Interviewer: An arginine stands out on a loop of the target, between a helix and an exposed strand edge. The target is a Roadblock/LAMTOR2 domain-containing protein from a Candidatus Lokiarchaeota archaeon: MSSNKSQNIPDYEKLSDILIEIKKEGKFSGVFLSYLDGRLLIKETQENYNLKDFIPMIASVLKSADGLGKTIGGRKLNKIIAQLEDISLMILRNNERNMFLTLIINEFSRVNSVLDNINIYFKKINQYC

The starting minibinder has 63 residues: VEVTVKVSFDDGELNVIITKPSDGVTVKFSVFWGDGDKDTIDEEELEILISDLIKLHYFLISQ

Predicted complex (target, then binder):
């Protein structure tokens, strides 16, 4: 009933609080909540990235991976962990919304702590968008 | 330089290693599906994913 109405306006203050909690628990360099079409919704990070290109590129990777799963038995994408030359990141699909989290990993990050709680975090996020 | 990517699905996993020596790009991958259908993958869709990963990598090293 409520999933297709204008009253689905995100509560940006509540969502920001949740992202801050994720960033603290995981000790991430940055946390981004985005729509699948590549539009950034909320960020918690130092502003040292070109966000207008960064998030759409992540969305493209996620879309390509999702497409791959669909062609092979309708498998649903859960997460992507990428270890690139100078940076590591984790992309977590929120399957109950058209959204995903991007987490910037550093040497102090506690990835498994956040993964163990990810369903709780997504449940909280879903309350406010 | 080596880019490693793990893609997790609800019933499977894809691991991709992209090696970029100075004279070319080498891609290795392995896939495991929960129903035991090993090595089955849509190569056209995989090439799209790899292209997107390479673009992301080049963007990030330019920062």
């Amino acid at each position: 009933m409520s999933s297709n109405k204008s009253q689905n306006i995100p509560d940006y203050e509540k969502l920001s609080d949740i992202l801050i909690e994720i960033k603290k628990e995981g000790k991430f360099s940055g946390v981004f909540l985005s729509y699948l079409d590549g539009r950034l919704l909320i960020k918690e990070t130092q502003e040292n990235y070109n966000l207008k290109d960064f998030i759409p590129m992540i969305a493209s990777v996620l879309k390509s991976a999702d497409g791959l799963g669909k062609t092979i038995g309708g498998r649903k994408l859960n997460k992507i962990i990428a270890q690139l030359e100078d940076i590591s990141l984790m992309i977590l699909r929120n399957n109950e919304r058209n959204m995903f989290l991007t987490l910037i990993i550093n040497e102090f990050s506690r990835v498994n702590s956040v993964l163990d709680n990810i369903n709780i975090y997504f449940k909280k996020i879903n309350q406010y968008c | 330089v080596e880019v490693t990517v793990k893609v997790s699905f609800d019933d499977g996993e894809l691991n991709v290693i992209i090696t970029k020596p100075s004279d070319g790009v080498t891609v290795k991958f392995s896939v495991f599906w929960g129903d035991g259908d090993k090595d089955t993958i849509d190569e056209e869709e995989l090439e799209i994913l790899i292209s997107d990963l390479i673009k992301l990598h080049y963007f990030l090293i330019s920062q």

How do they meet?

Designer: The binder's first strand pairs with that edge, and its helix lies along the target's helix. Every structure and binding effect here is computed, not measured. Each round makes swaps in the parent, the best binder so far.

Interviewer: Tighter or looser binding after Glu2Thr with Leu46Val?

Designer: Looser, by prediction. Binder position 2 only grazes target Gln83 either way, while Val46, in the binder's helix, sits more firmly against target Leu68 than leucine does. Those contacts don't explain the loss, and neither swap can be blamed alone.

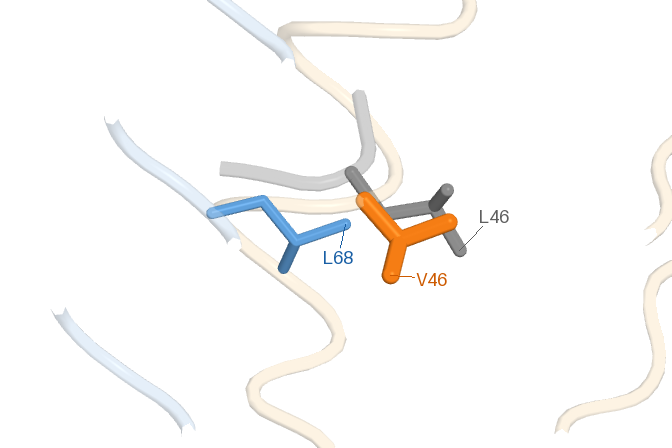
Leu46Val beside target Leu68, with the old side chain gray, the new one orange and target residues blue. Only one of the repeated predictions is pictured each time, with dashes for its possible hydrogen bonds; the text goes by what most predictions agree on, which may be fewer bonds.

Interviewer: After Thr40Ser, how well does it bind?

Designer: About as well as before, in the model. This loop position just brushes target Ile72 with either residue, so threonine's extra methyl seems to contribute little.

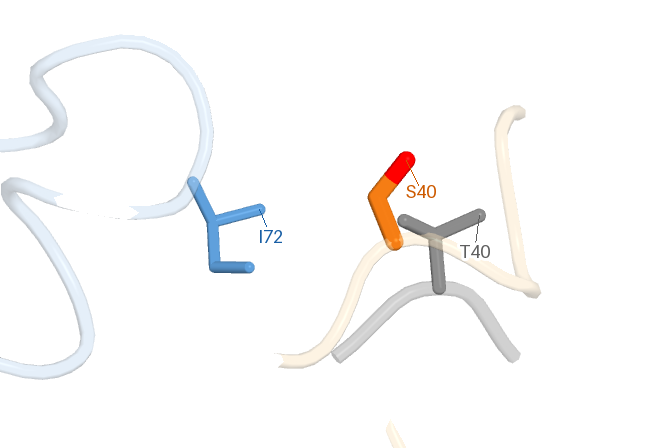
Thr40Ser beside target Ile72.

Interviewer: Does Ile41Glu leave binding unchanged?

Designer: No, predicted binding goes down. The loop isoleucine rests against target Leu68 and Ile72, whereas glutamate finds no lasting contact. A charged group probably makes a poor partner for these two greasy side chains.

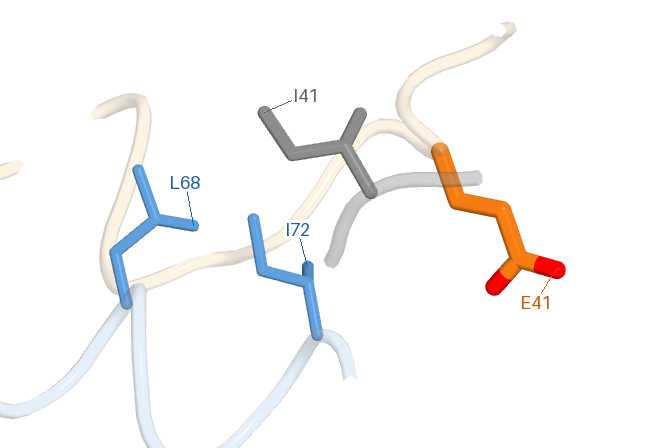
Ile41Glu with target Leu68 and Ile72.

Interviewer: If Ser8Val were the only difference from the parent, would binding remain the same?

Designer: Yes, it is expected to. Both residues, in the first strand, make backbone hydrogen bonds with target Asn78 and Lys79 and lean on that lysine. Such pairing apparently has no need of serine's hydroxyl.

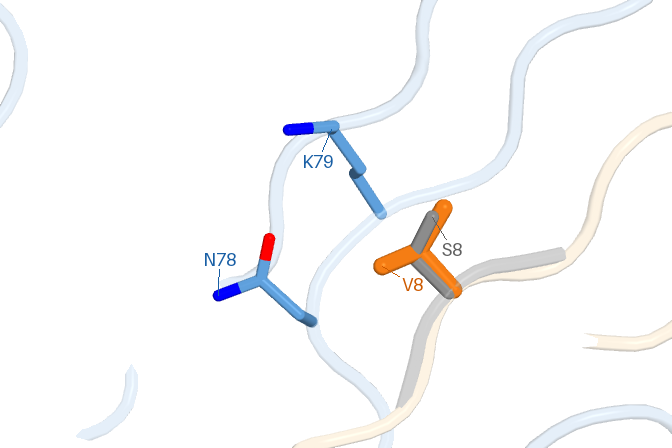
Ser8Val with target Asn78 and Lys79.

Interviewer: Tighter or looser after Trp33Phe?

Designer: Looser, as modelled. Both rings reach from the binder's third strand to target Ile72 and Arg75, though elsewhere binder Leu60 loses target Ile87. Tryptophan's broader face may cover that target loop better.

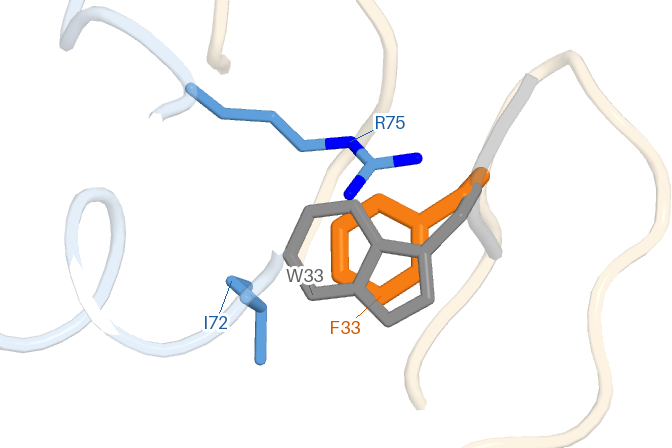
Trp33Phe with target Ile72 and Arg75.

Interviewer: How well does it bind after Val7Leu and Leu46Met?

Designer: Less well, the prediction says. Binder Leu7 keeps valine's contact with target Ile80 and adds Ala65 and Leu77, while Met46 settles against target Leu68. But binder Ile41 loses that leucine, and binder Leu56 loses target Val61. The new side chains may gain contacts at their neighbours' expense.

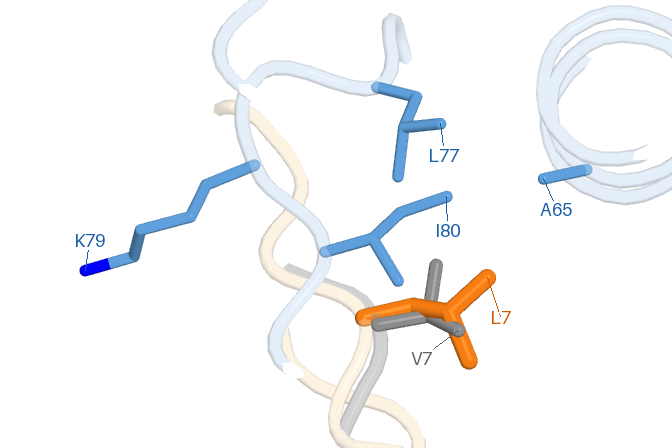
Val7Leu with target Ala65, Leu77, Lys79 and Ile80.

Interviewer: Do Val3Ile and Phe9Leu leave binding unchanged?

Designer: No, computed binding drops. Binder position 3 still meets target Leu84, and position 9 still meets target Gly69, Arg75, Lys76 and Leu77. With the same partners throughout, the contacts reveal neither the cause nor which swap matters.

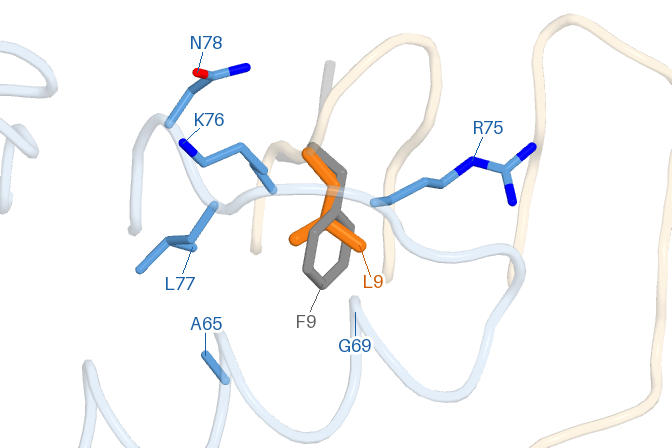
Phe9Leu with target Gly69, Arg75, Lys76 and Leu77.

Interviewer: With Val5Ile alone, would binding remain the same?

Designer: Yes, about the same in the model. This strand residue moves from target Ala82 to Ile80. Binder Val7 gains target Ala65, while binder Leu53 and Leu56 lose target Val61, so the changes may cancel.

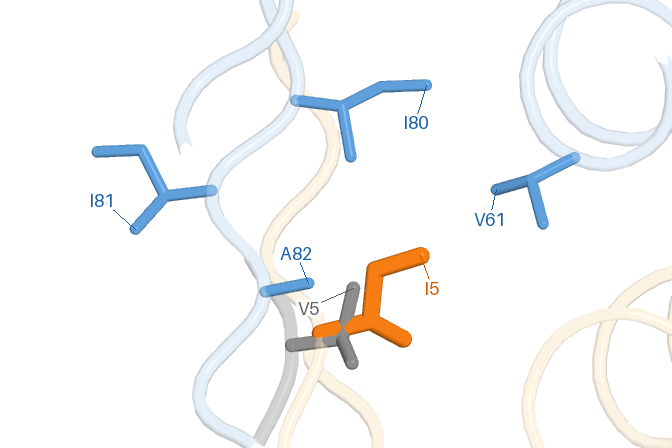
Val5Ile with target Val61, Ile80, Ile81 and Ala82.

Interviewer: Tighter or looser after Ser8Tyr?

Designer: Neither, really, by prediction. Tyrosine keeps the backbone bonds to target Asn78 and Lys79 and also reaches Ile81. Serine, valine and tyrosine all fare alike, which suggests that the backbone does the work here.

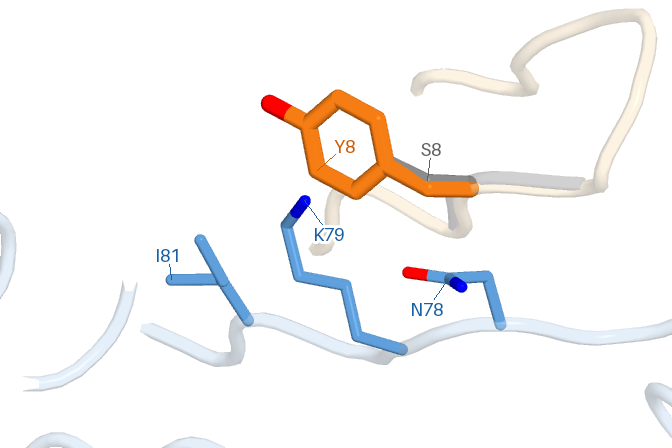
Ser8Tyr with target Asn78, Lys79 and Ile81.

Interviewer: After Leu46Ile, how well does it bind?

Designer: It is predicted to bind less well. Either side chain only skims target Leu68, so the contacts offer little explanation. Isoleucine branches close to the backbone and may suit the helix less, as may valine, though that would not account for the round with methionine.

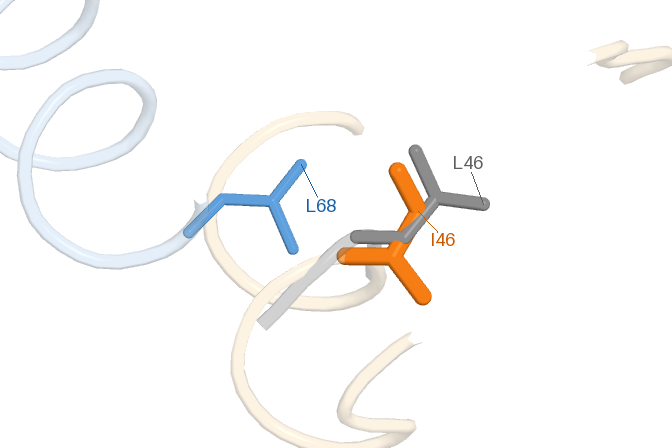
Leu46Ile beside target Leu68.

Interviewer: Does Asp11Gln leave binding unchanged?

Designer: Yes, essentially unchanged as computed. The loop aspartate hardly reaches target Arg75, while glutamine gains a hydrogen bond to it through the backbone. An exposed bond competes with water, which may limit its worth.

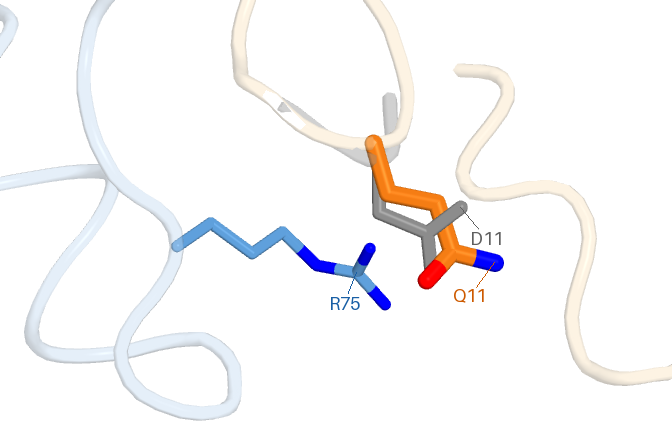
Asp11Gln beside target Arg75.

Interviewer: If Phe9Leu and Leu60Gln were the only differences, would binding remain the same?

Designer: Yes, predicted binding holds, although the binder shifts. Position 9 trades its old partners for target Ile72, and position 60 keeps target Phe54 and Leu84 but loses Ile87. Binder Thr4 unpairs from target Gln83, while binder Val27 gains target Leu84 and binder Asp11 forms a salt bridge with target Arg75, perhaps compensating.

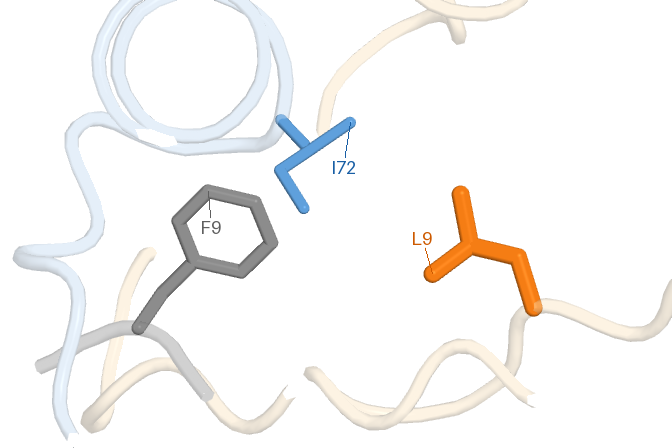
Phe9Leu beside target Ile72, with the old binder laid onto the new pose.

Interviewer: Tighter or looser after Ile61Arg?

Designer: Neither, in the model. This helix position turns a glancing contact with target Glu85 into a salt bridge, but binder Leu56 and Leu60 lose target Val61 and Leu84, respectively. That may be an even trade. The starting design is still the parent.

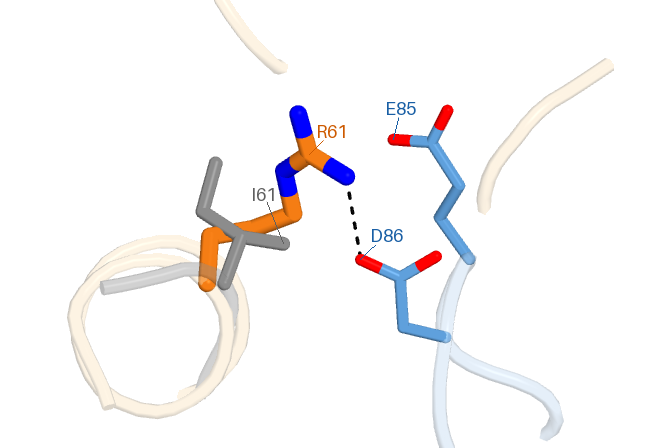
Ile61Arg with target Glu85 and Asp86.

Interviewer: After Asp11Pro, how well does it bind?

Designer: Better than before, by prediction, and this becomes the parent. Aspartate's faint touch on target Arg75 gives way to a proline with no stable contact, and the binder repositions. Its Val1, Val3 and Thr4 lose their holds, its Phe9 gains target Ile72, and its Val27 gains target Ala82 and Leu84. The third strand now lies along the target's edge. Proline restricts the backbone, so it may act indirectly by favoring this arrangement.

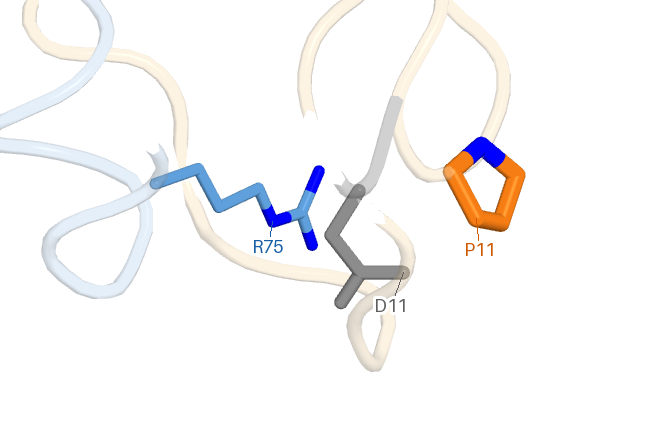
Asp11Pro near target Arg75, with the old binder laid onto the new pose.

Interviewer: Do Phe32Asp and Asp39Glu leave that parent's binding unchanged?

Designer: No, modelled binding falls. Binder Phe32 pairs with the backbone of target Asn78 and Lys79 and lies over Lys79 and Ile81, and aspartate keeps none of this. At binder position 39, glutamate loses the salt bridge to target Arg75 and the close fit with Ile72. Either loss could be responsible.

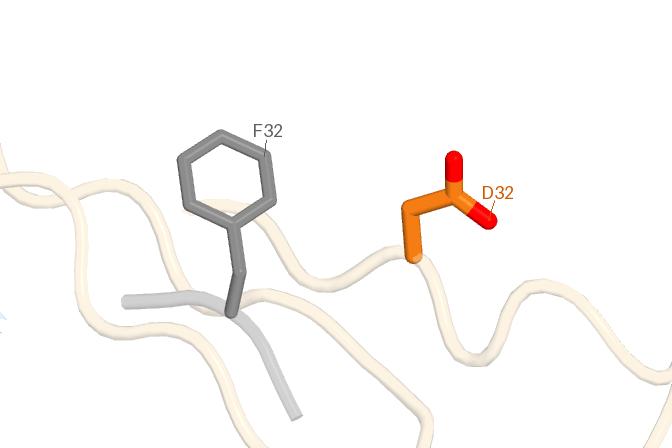
Phe32Asp, with the old binder laid onto the new pose and no target residue near enough to draw.

Interviewer: With just Phe9Tyr and Asp52Asn added to the parent, would binding remain the same?

Designer: No, it is expected to increase, and both swaps join Pro11 in the new parent. Binder Tyr9 meets target Ile72 as phenylalanine does. Binder Asn52 keeps the contacts with target Ser60, Val61 and Ser64, but its hydrogen bond to Ser60 now goes to the backbone. An amide can donate to a carbonyl, which a charged aspartate cannot. Binder Gly34 also gains a hydrogen bond to target Arg75. These changes may help, but the credit can't be divided between the swaps.

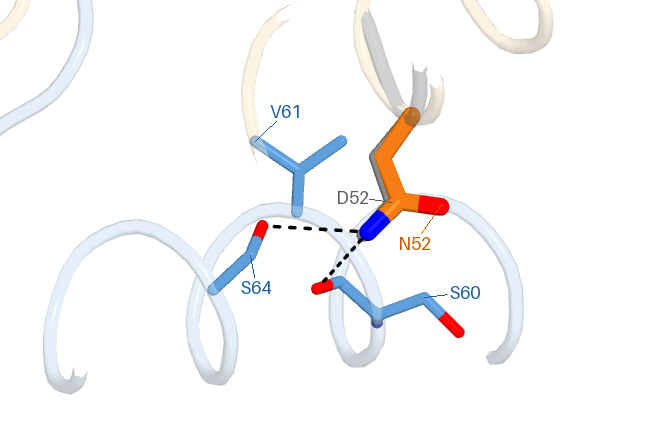
Asp52Asn with target Ser60, Val61 and Ser64.

Interviewer: Tighter or looser after Lys28Ala and Gln63Asp?

Designer: Far looser, as predicted. Binder position 28 loses its backbone pairing with target Gln83, and position 63 its slight touch on target Asn50. The binder slips toward its starting arrangement: its Thr4 takes over the pairing, while its Tyr9 and Val27 lose their partners. Alanine can make the same backbone bonds as lysine, so the cause is probably indirect, and could lie with either swap.

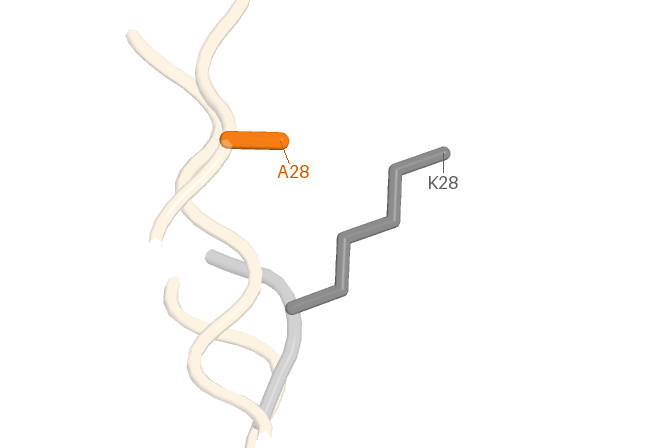
Lys28Ala, with the old binder laid onto the new pose and no target residue near enough to draw.

Interviewer: After Glu45Ala, how well does it bind?

Designer: About as well as before, in the model, so the parent stays. Both residues touch target Leu68 from the binder's helix, suggesting that the carbon nearest the backbone is enough and the charge is dispensable.

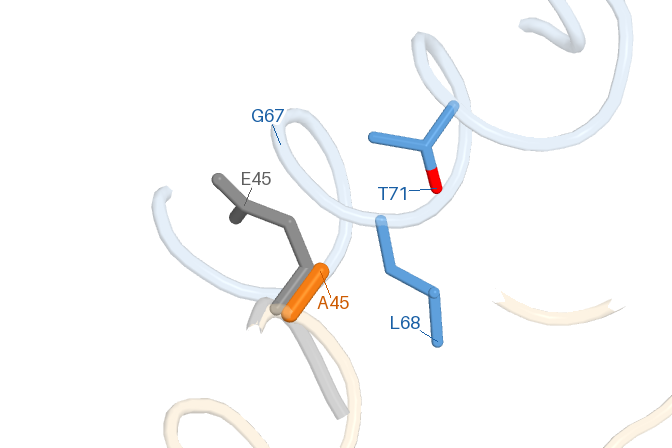
Glu45Ala with target Gly67, Leu68 and Thr71.

Interviewer: Which design comes out best overall?

Designer: The one carrying Phe9Tyr, Asp11Pro and Asp52Asn. It is predicted to bind far better than the start, with a confidently modelled interface: VEVTVKVSYDPGELNVIITKPSDGVTVKFSVFWGDGDKDTIDEEELEILISNLIKLHYFLISQ

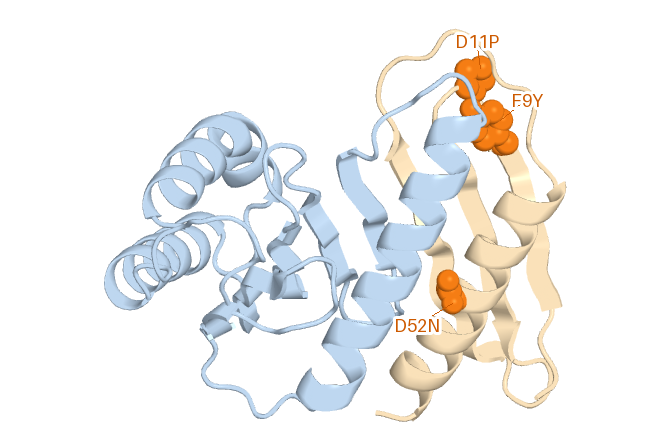
The final complex, with the target pale blue, the binder pale orange and the side chains changed by Phe9Tyr, Asp11Pro and Asp52Asn as orange spheres.

Interviewer: So what does this target want from a binder?

Designer: The predictions favor a strand paired with the target's edge from Asn78 to Gln83. Binder Lys28, Ser30 and Phe32 supply the backbone bonds, while Val27, Phe29, Val31 and Phe32 add nonpolar cover. Proline at binder position 11 appears to encourage this pose.

Around target Leu68, Ile72 and Arg75, they favor large rings and a nearby acid. Binder Trp33 spans that patch, binder Tyr9 meets the isoleucine, and binder Asp39 pairs with the arginine. Along the target's helix, they favor hydrophobic side chains at binder positions 49, 53, 56, 59 and 60, with a neutral amide at 52 facing the serines, though that amide is only tried alongside Tyr9.

Interviewer: And what should a binder avoid?

Designer: In the starting pose, the predictions disfavor glutamate at binder position 41, a smaller ring at 33 and isoleucine at 46. In the later pose, they disfavor Phe32Asp with Asp39Glu, and especially Lys28Ala with Gln63Asp, both of which disrupt strand pairing. An added contact or salt bridge need not improve predicted binding, so judge each swap by what happens across the whole interface.